# A minibinder against 6-carboxy-5,6,7,8-tetrahydropterin synthase

The target is 6-carboxy-5,6,7,8-tetrahydropterin synthase from an unclassified member of the Planctomycetota. The site comprises a β-strand, the N-terminal tail before it, and a nearby loop leading into a helix.

Target sequence: MDFTNTGSVYFSEKFEFAAMHKLWNDDFTEQRNFELFGKCANPTGHGHNYIVEITIKKPIGDNLFSIADFEKIVDDELIKVVDHKNLNVDVPEFGRTNPTVENIAAFAWSKLTGKFNPVILHCVTVWETDRTYCSYYG

Starting binder, 69 residues: HRTKEELVEDLFALLAEGNSSLEAEFRDGVATFRFTRGKRTLEEEAPIEGHSVEDLFAQFADHVLRLFQ

A model of the two together, with the target as the first chain:
Amino acid sequence: MDFTNTGSVYFSEKFEFAAMHKLWNDDFTEQRNFELFGKCANPTGHGHNYIVEITIKKPIGDNLFSIADFEKIVDDELIKVVDHKNLNVDVPEFGRTNPTVENIAAFAWSKLTGKFNPVILHCVTVWETDRTYCSYYG
Amino acid sequence: HRTKEELVEDLFALLAEGNSSLEAEFRDGVATFRFTRGKRTLEEEAPIEGHSVEDLFAQFADHVLRLFQ
């Protein structure tokens, strides 16, 4: 049943991972780091339960995708890389870049872009808390 | 080969199982349908022109049933 060639389908799913991080710049004083990063400037780091929502997009049509395949891709390419990790230590990309929520979203995008063909990656949203989040569209 | 009525009936049966929600919005000549079950959400948006909303909803129901069952 095909009614149109102009409509869109969006599928999204929320995944959870737990990770530790610290936001810090060694070029700044402790006071300056606290002013810039607040609680995330804890010298020993701290943990979060992150929610990451991955949204893919395709034109409306009878050719669908597999949710199981989607979930396996996200798990293998993203979740296994970050879950139960110290982002500053265990993820090389965060050795030079602070693992802020926006940088985590951009990282997730970089790991997933091009992996869902022919369906496209539309958006990655990462919540660090229920109030602190970033949506990244590439 | 399912009728529109069968697709809609089966979607509402799936909704009645719980842990699901269904939303519709009609704005500026576009129909948007959204089905959420647990952590997963399917959304479709389509121009209404040339179609009935009933036909568009039946199409959406078909896609929800094929993906979530």
């Amino acid at each position: 049943m095909d009614f149109t060639n102009t409509g869109s389908v969006y599928f999204s799913e929320k995944f959870e991972f737990a990770a530790m991080h610290k936001l810090w710049n060694d070029d700044f004083t402790e006071q300056r780091n606290f002013e810039l990063f607040g609680k995330c400037a804890n010298p020993t780091g701290h943990g979060h339960n992150y929610i990451v929502e991955i949204t893919i997009k395709k034109p409306i049509g009878d050719n669908l995708f597999s949710i199981a395949d989607f979930e396996k891709i996200v798990d293998d390419e993203l979740i296994k890389v970050v879950d139960h990790k110290n982002l500053n230590v265990d993820v090389p990309e965060f050795g030079r870049t602070n693992p802020t929520v926006e940088n985590i979203a951009a990282f997730a995008w970089s790991k997933l872009t091009g992996k869902f063909n022919p369906v496209i990656l539309h958006c990655v949203t990462v919540w660090e808390t229920d109030r602190t989040y970033c949506s990244y569209y590439g | 080969h399912r009728t529109k009525e069968e697709l809609v009936e089966d979607l509402f049966a799936l909704l009645a199982e719980g842990n699901s929600s269904l939303e519709a919005e009609f704005r500026d000549g576009v129909a948007t349908f959204r089905f959420t079950r647990g952590k997963r959400t399917l959304e479709e948006e389509a121009p209404i022109e040339g179609h009935s909303v009933e036909d568009l909803f039946a199409q959406f129901a078909d896609h929800v049933l094929r993906l979530f069952q």

All structures and outcomes here are inferred from computational predictions rather than measured.

The binder's third strand pairs with the target's strand through backbone hydrogen bonds to target Ser8, Tyr10 and Ser12. Its second helix rests against target Phe3, Leu64, Phe65 and Ile67. Each trial changes the best binder so far, called the parent.

## The paired strand and the neighboring helix

Trial 1 makes L42V and L67S. Binder Leu42 lies against target Val9 and Phe11, and binder Leu67 against target Leu64, Phe65 and Ile67. The result is predicted to be a far looser binder than the parent. It has no reliable placement on the target; lost hydrophobic packing is a plausible cause, though neither change is isolated.

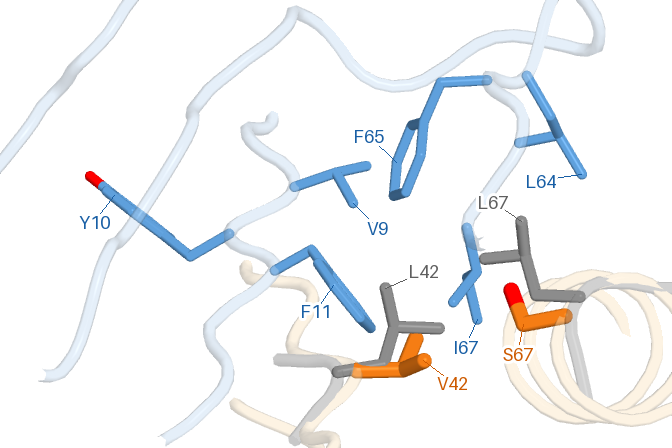
L42V and L67S laid onto the parent's pose, with old side chains gray, new ones orange, and target residues including Val9, Phe11 and Phe65 blue. Only one of the repeated predictions is pictured each time, with dashes for its possible hydrogen bonds; some don't hold up in repeat predictions, and the text doesn't count them.

Trial 2 makes Q59K and H63D in the helix, where the glutamine touches target Phe3 and the histidine target Leu64. This binder is predicted to outbind the parent, and both changes are carried forward. Binder Lys59 keeps target Phe3, adds target Ile60 and hydrogen-bonds to the backbone of target Gly61, while binder Asp63 only grazes target Leu64. Either the lysine's reach or the small acidic side chain could suit this loop.

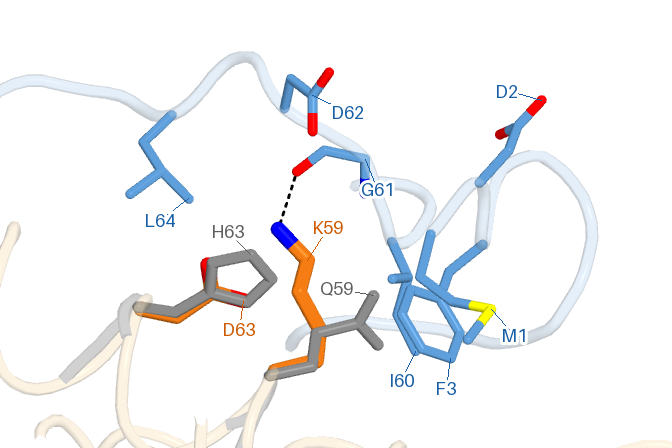
Q59K and H63D with target Phe3, Ile60, Gly61 and Leu64.

Trial 3 combines K39R and E45I. Binder Lys39, in the loop before the strand, touches target Glu13 and bonds to the backbone of target Lys14; binder Glu45 touches and hydrogen-bonds to target Tyr10. The variant should bind about as well as the parent, which stays. Arginine forms a salt bridge with target Glu16, while isoleucine meets the tyrosine without a hydrogen bond. The effects may be small, or may cancel.

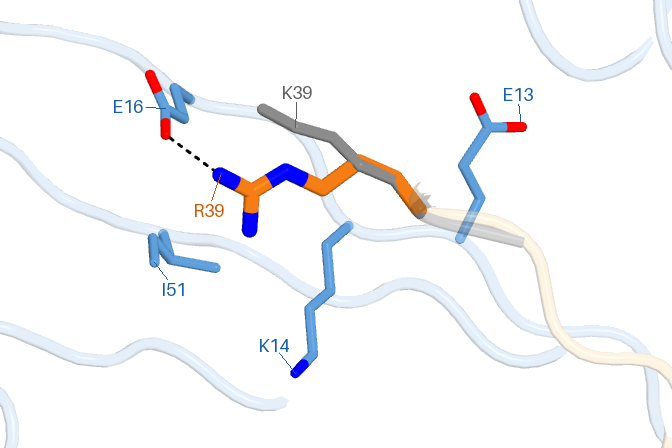
K39R with target Glu13, Lys14 and Glu16.

Trial 4 pairs L42V with D55W. The leucine contacts target Phe11, and the aspartate, in the helix, brushes target Met1 and Phe3. In the model, the pair appears to leave the binder worse at binding. Valine retains target Phe11, tryptophan merely skims the tail, and binder His51 loses target Thr6. The added bulk may disturb the tail without providing useful packing.

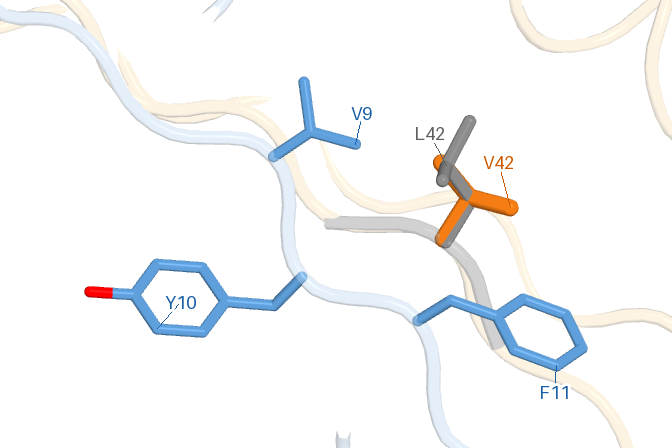
L42V with target Val9, Tyr10 and Phe11.

Trial 5 makes E45N and D63W, replacing residues that meet target Tyr10 and, lightly, target Leu64. The modelled variant looks like a far worse binder than the parent. Asparagine loses the tyrosine, while tryptophan reaches target Val9, Lys58 and Leu64. Binder Lys59 loses target Ile60, and binder Asp62 approaches the like-charged target Asp62, suggesting an unfavorable shift of the helix.

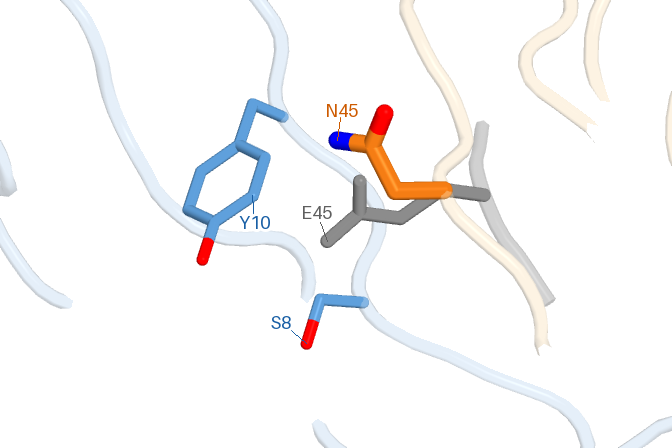
E45N with target Ser8 and Tyr10.

Trial 6 makes D63E alone, lengthening the side chain that grazes target Leu64. By the model's account, this likely diminishes binding greatly. Glutamate gains a salt bridge with target Lys58 and contacts with target Ile60 and Gly61, but the side chains of binder Glu43 and Glu45 leave target Tyr10. The local gains seem to come at the strand's expense, even with the charge unchanged.

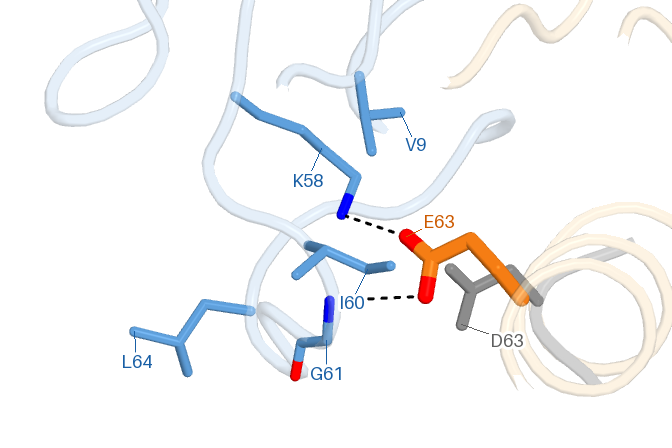
D63E with target Lys58, Ile60, Gly61 and Leu64.

Trial 7 makes E43T and E44P, where the glutamates lie against target Tyr10 and Val9, respectively. The predicted result is a much looser binder than the parent. Threonine keeps the backbone bond to the tyrosine but not the packing, and proline makes only glancing contacts. Proline lacks an amide hydrogen and restricts the backbone, so it may distort the strand.

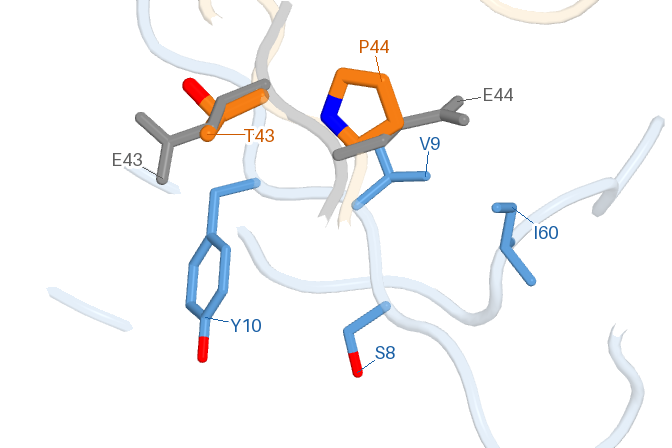
E43T and E44P with target Ser8, Val9, Tyr10 and Ile60.

## The binder's loops and the flanks of the strand

Trial 8 makes K39R alone, replacing the lysine beside target Glu13. This binder is predicted to roughly match the parent, which is retained. Arginine trades that contact for packing against target Lys14 and preserves the backbone bond there, which may matter more than the side chain.

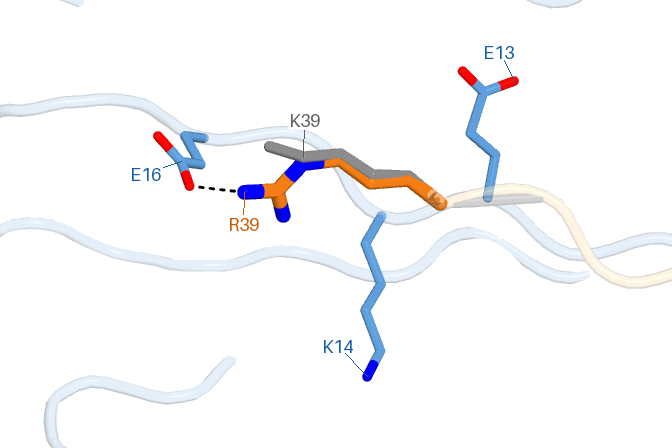
K39R beside target Glu13, Lys14 and Glu16.

Trial 9 combines E44N and K59F. The glutamate touches target Val9, and the lysine target Phe3, Ile60 and Gly61. The variant should bind about as well as the parent and is not adopted. Both new residues keep those neighbors, although phenylalanine cannot form the lysine's hydrogen bond. Packing may be enough at binder position 59.

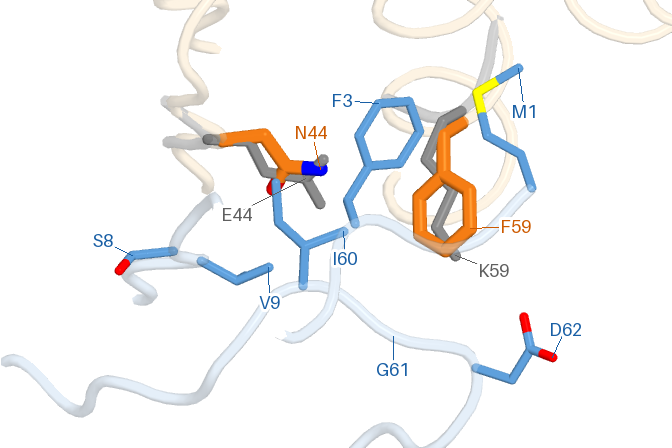
K59F and E44N with target Phe3, Val9, Ile60 and Gly61.

Trial 10 makes S52T at a loop residue with no lasting target contact. In the model, it appears to leave the binder no better or worse, so the parent stays. Threonine also finds no stable partner, which probably explains the indifference.

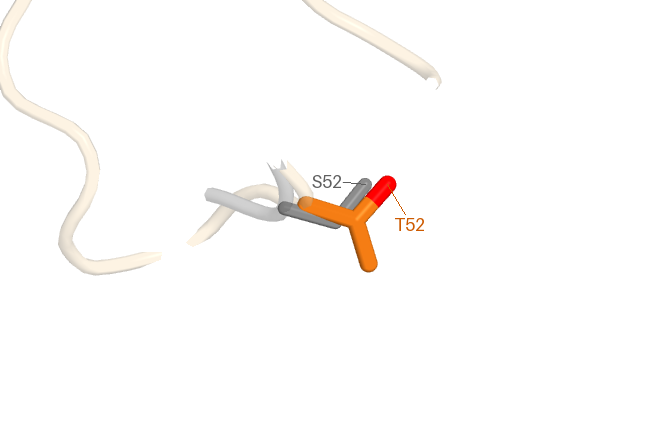
S52T, with no target residue near enough to draw.

Trial 11 makes K39L and D63M, at residues beside target Glu13 and Leu64, respectively. The modelled variant looks like a far worse binder than the parent. Leucine keeps the backbone bond to target Lys14, and methionine reaches target Val9 and Lys58. Packing against target Tyr10 is lost, as with D63E, which casts suspicion on the methionine without isolating it.

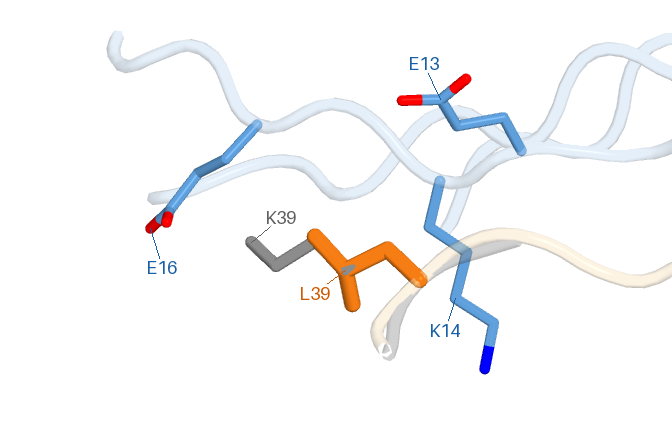
K39L with target Glu13, Lys14 and Glu16.

## The strand toward the target's N-terminal tail

Trial 12 makes E45W and L56W. The glutamate hydrogen-bonds to target Tyr10, and the leucine, in the helix, touches target Phe3. From what the model says, the pair likely diminishes binding. The tryptophans extend their packing to target Gly7, Ser8 and Ile60, but that hydrogen bond disappears and binder His51 loses target Thr6. The large rings may displace their neighbors.

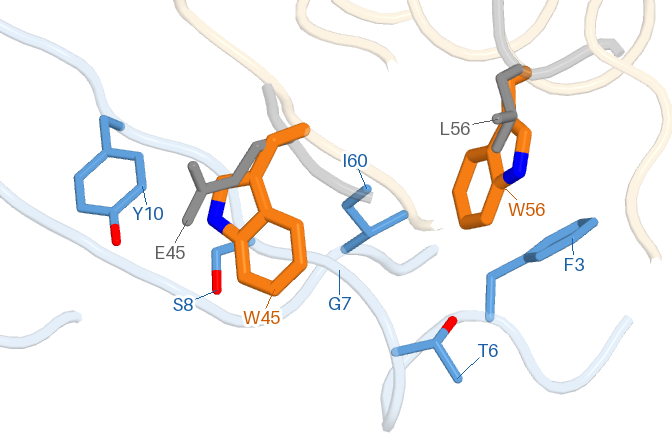
E45W and L56W with target Phe3, Gly7, Tyr10 and Ile60.

Trial 13 makes P47K, replacing a strand proline that rests against target Thr6. The result is predicted to be a tighter binder and becomes the parent. Binder Lys47 keeps that contact, pairs its backbone with target Thr6 and hydrogen-bonds to the backbone of target Asn5. Removing proline supplies an amide hydrogen, which probably lets the strand pairing extend.

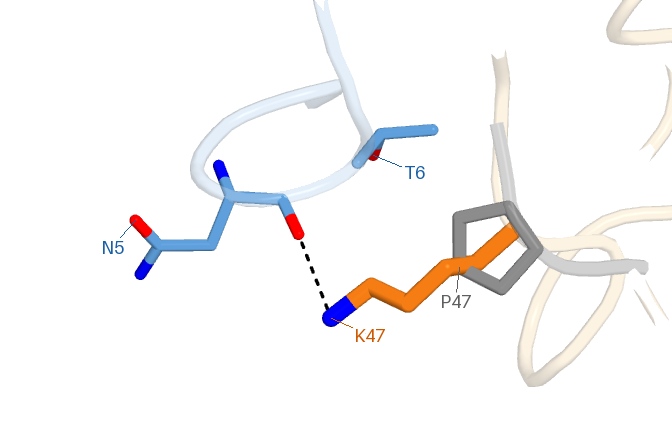
P47K with target Asn5 and Thr6.

Trial 14 combines E45Y and D63S. The glutamate lies against target Tyr10, and the aspartate brushes target Gly61 and Leu64. This binder is predicted to underperform the parent by a wide margin. Tyrosine preserves the glutamate's contacts, serine makes no lasting ones, and binder His51 loses target Phe3. Small size alone may not suffice at binder position 63, although the tyrosine could also be responsible.

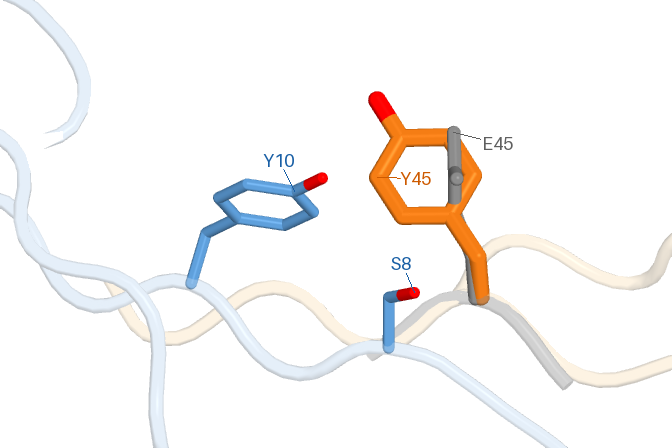
E45Y with target Ser8 and Tyr10.

Trial 15 makes E44K and E45D, where the glutamates contact target Val9 and Tyr10, respectively. The variant should bind far less tightly than the parent. No dependable arrangement emerges, so contacts cannot explain the result. Charge reversal may contribute, as may aspartate's poor fit to β-strands.

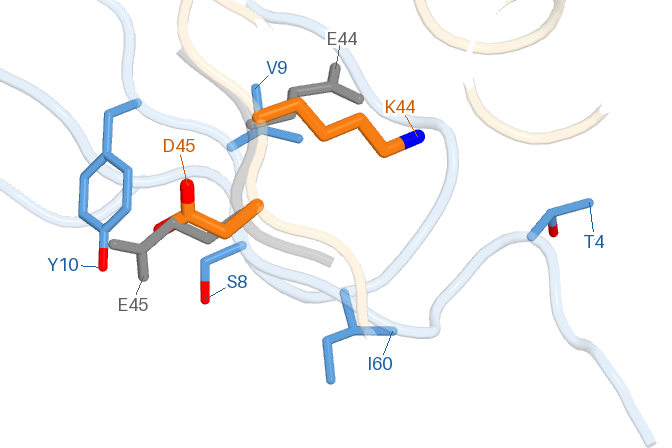
E44K and E45D laid onto the parent's pose, with target Ser8, Val9 and Tyr10.

## The hydrophobic patch and the length of the strand

Trial 16 makes A46H and L67F. The alanine, in the strand, lightly meets target Thr6, Gly7 and Ile60, and the leucine sits against target Leu64, Phe65 and Ile67. In the model, the pair appears to leave the binder much worse at binding. Histidine contacts target Ile60 and phenylalanine keeps the leucine's partners, but binder Arg40 loses target Ile67 and binder Leu42 loses target Val9. Either larger residue could be crowding the interface.

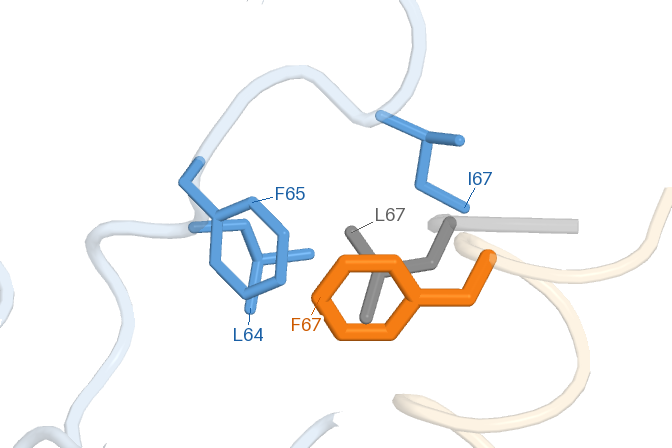
L67F with target Leu64, Phe65 and Ile67.

Trial 17 makes K39R in the current parent, whose lysine forms a salt bridge with target Glu13. The modelled variant looks like neither a better nor a worse binder, and the parent stays. Arginine bridges to target Glu16 instead, apparently an even exchange.

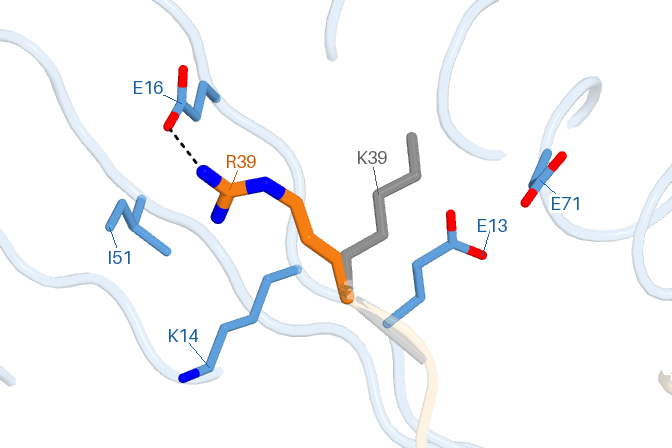
K39R with target Glu13, Lys14, Glu16 and Glu71.

Trial 18 combines E43P and K47R, at residues whose backbones pair with target Tyr10 and Thr6, respectively. According to the model, this likely diminishes binding severely. The binder's placement becomes uncertain. Proline is the likelier cause, since it cannot donate a backbone hydrogen bond, but neither change is tested alone.

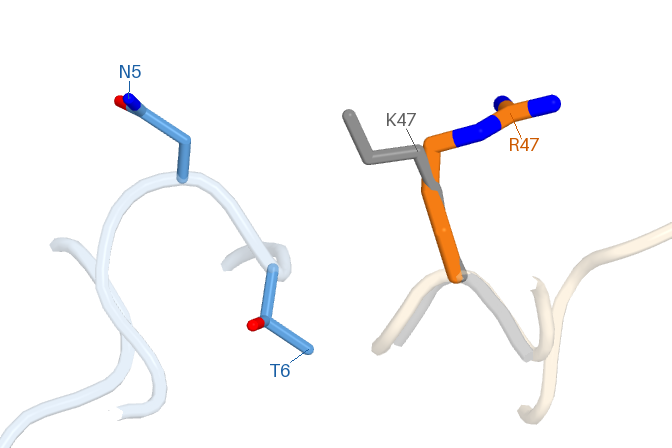
K47R laid onto the parent's pose, with target Asn5 and Thr6.

## The interface as a whole

The best design comes from trial 13 and carries P47K, Q59K and H63D. It is predicted to bind far better than the starting design, with a confidently modelled interface.

Final sequence: HRTKEELVEDLFALLAEGNSSLEAEFRDGVATFRFTRGKRTLEEEAKIEGHSVEDLFAKFADDVLRLFQ

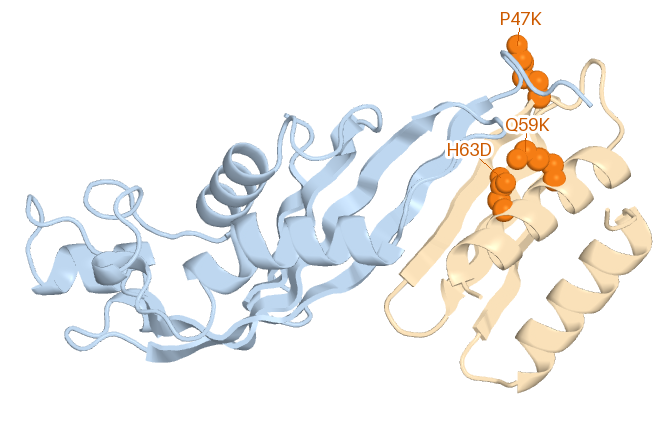
The final complex, with the target pale blue, the binder pale orange and the side chains changed by P47K, Q59K and H63D as orange spheres.

The predictions favor unbroken backbone pairing from binder positions 39, 41, 43, 45 and 47 to target Lys14, Ser12, Tyr10, Ser8 and Thr6. Alongside it, binder Leu42 and Leu67 cover hydrophobic target residues; every variant replacing either fares worse, though always with a second change. Binder Arg40, bridging to target Glu13 and Glu71, is untested, as are binder His51 and Arg66 at the target's tail and loop.

Binder position 39 accepts lysine or arginine, and position 59 accepts lysine or phenylalanine, both able to reach target Phe3 and Ile60. At position 63 the predictions favor aspartate, even over glutamate. They argue against proline in the pairing strand, and against larger side chains that gain local contacts while disturbing the packing around target Tyr10 or the N-terminal tail.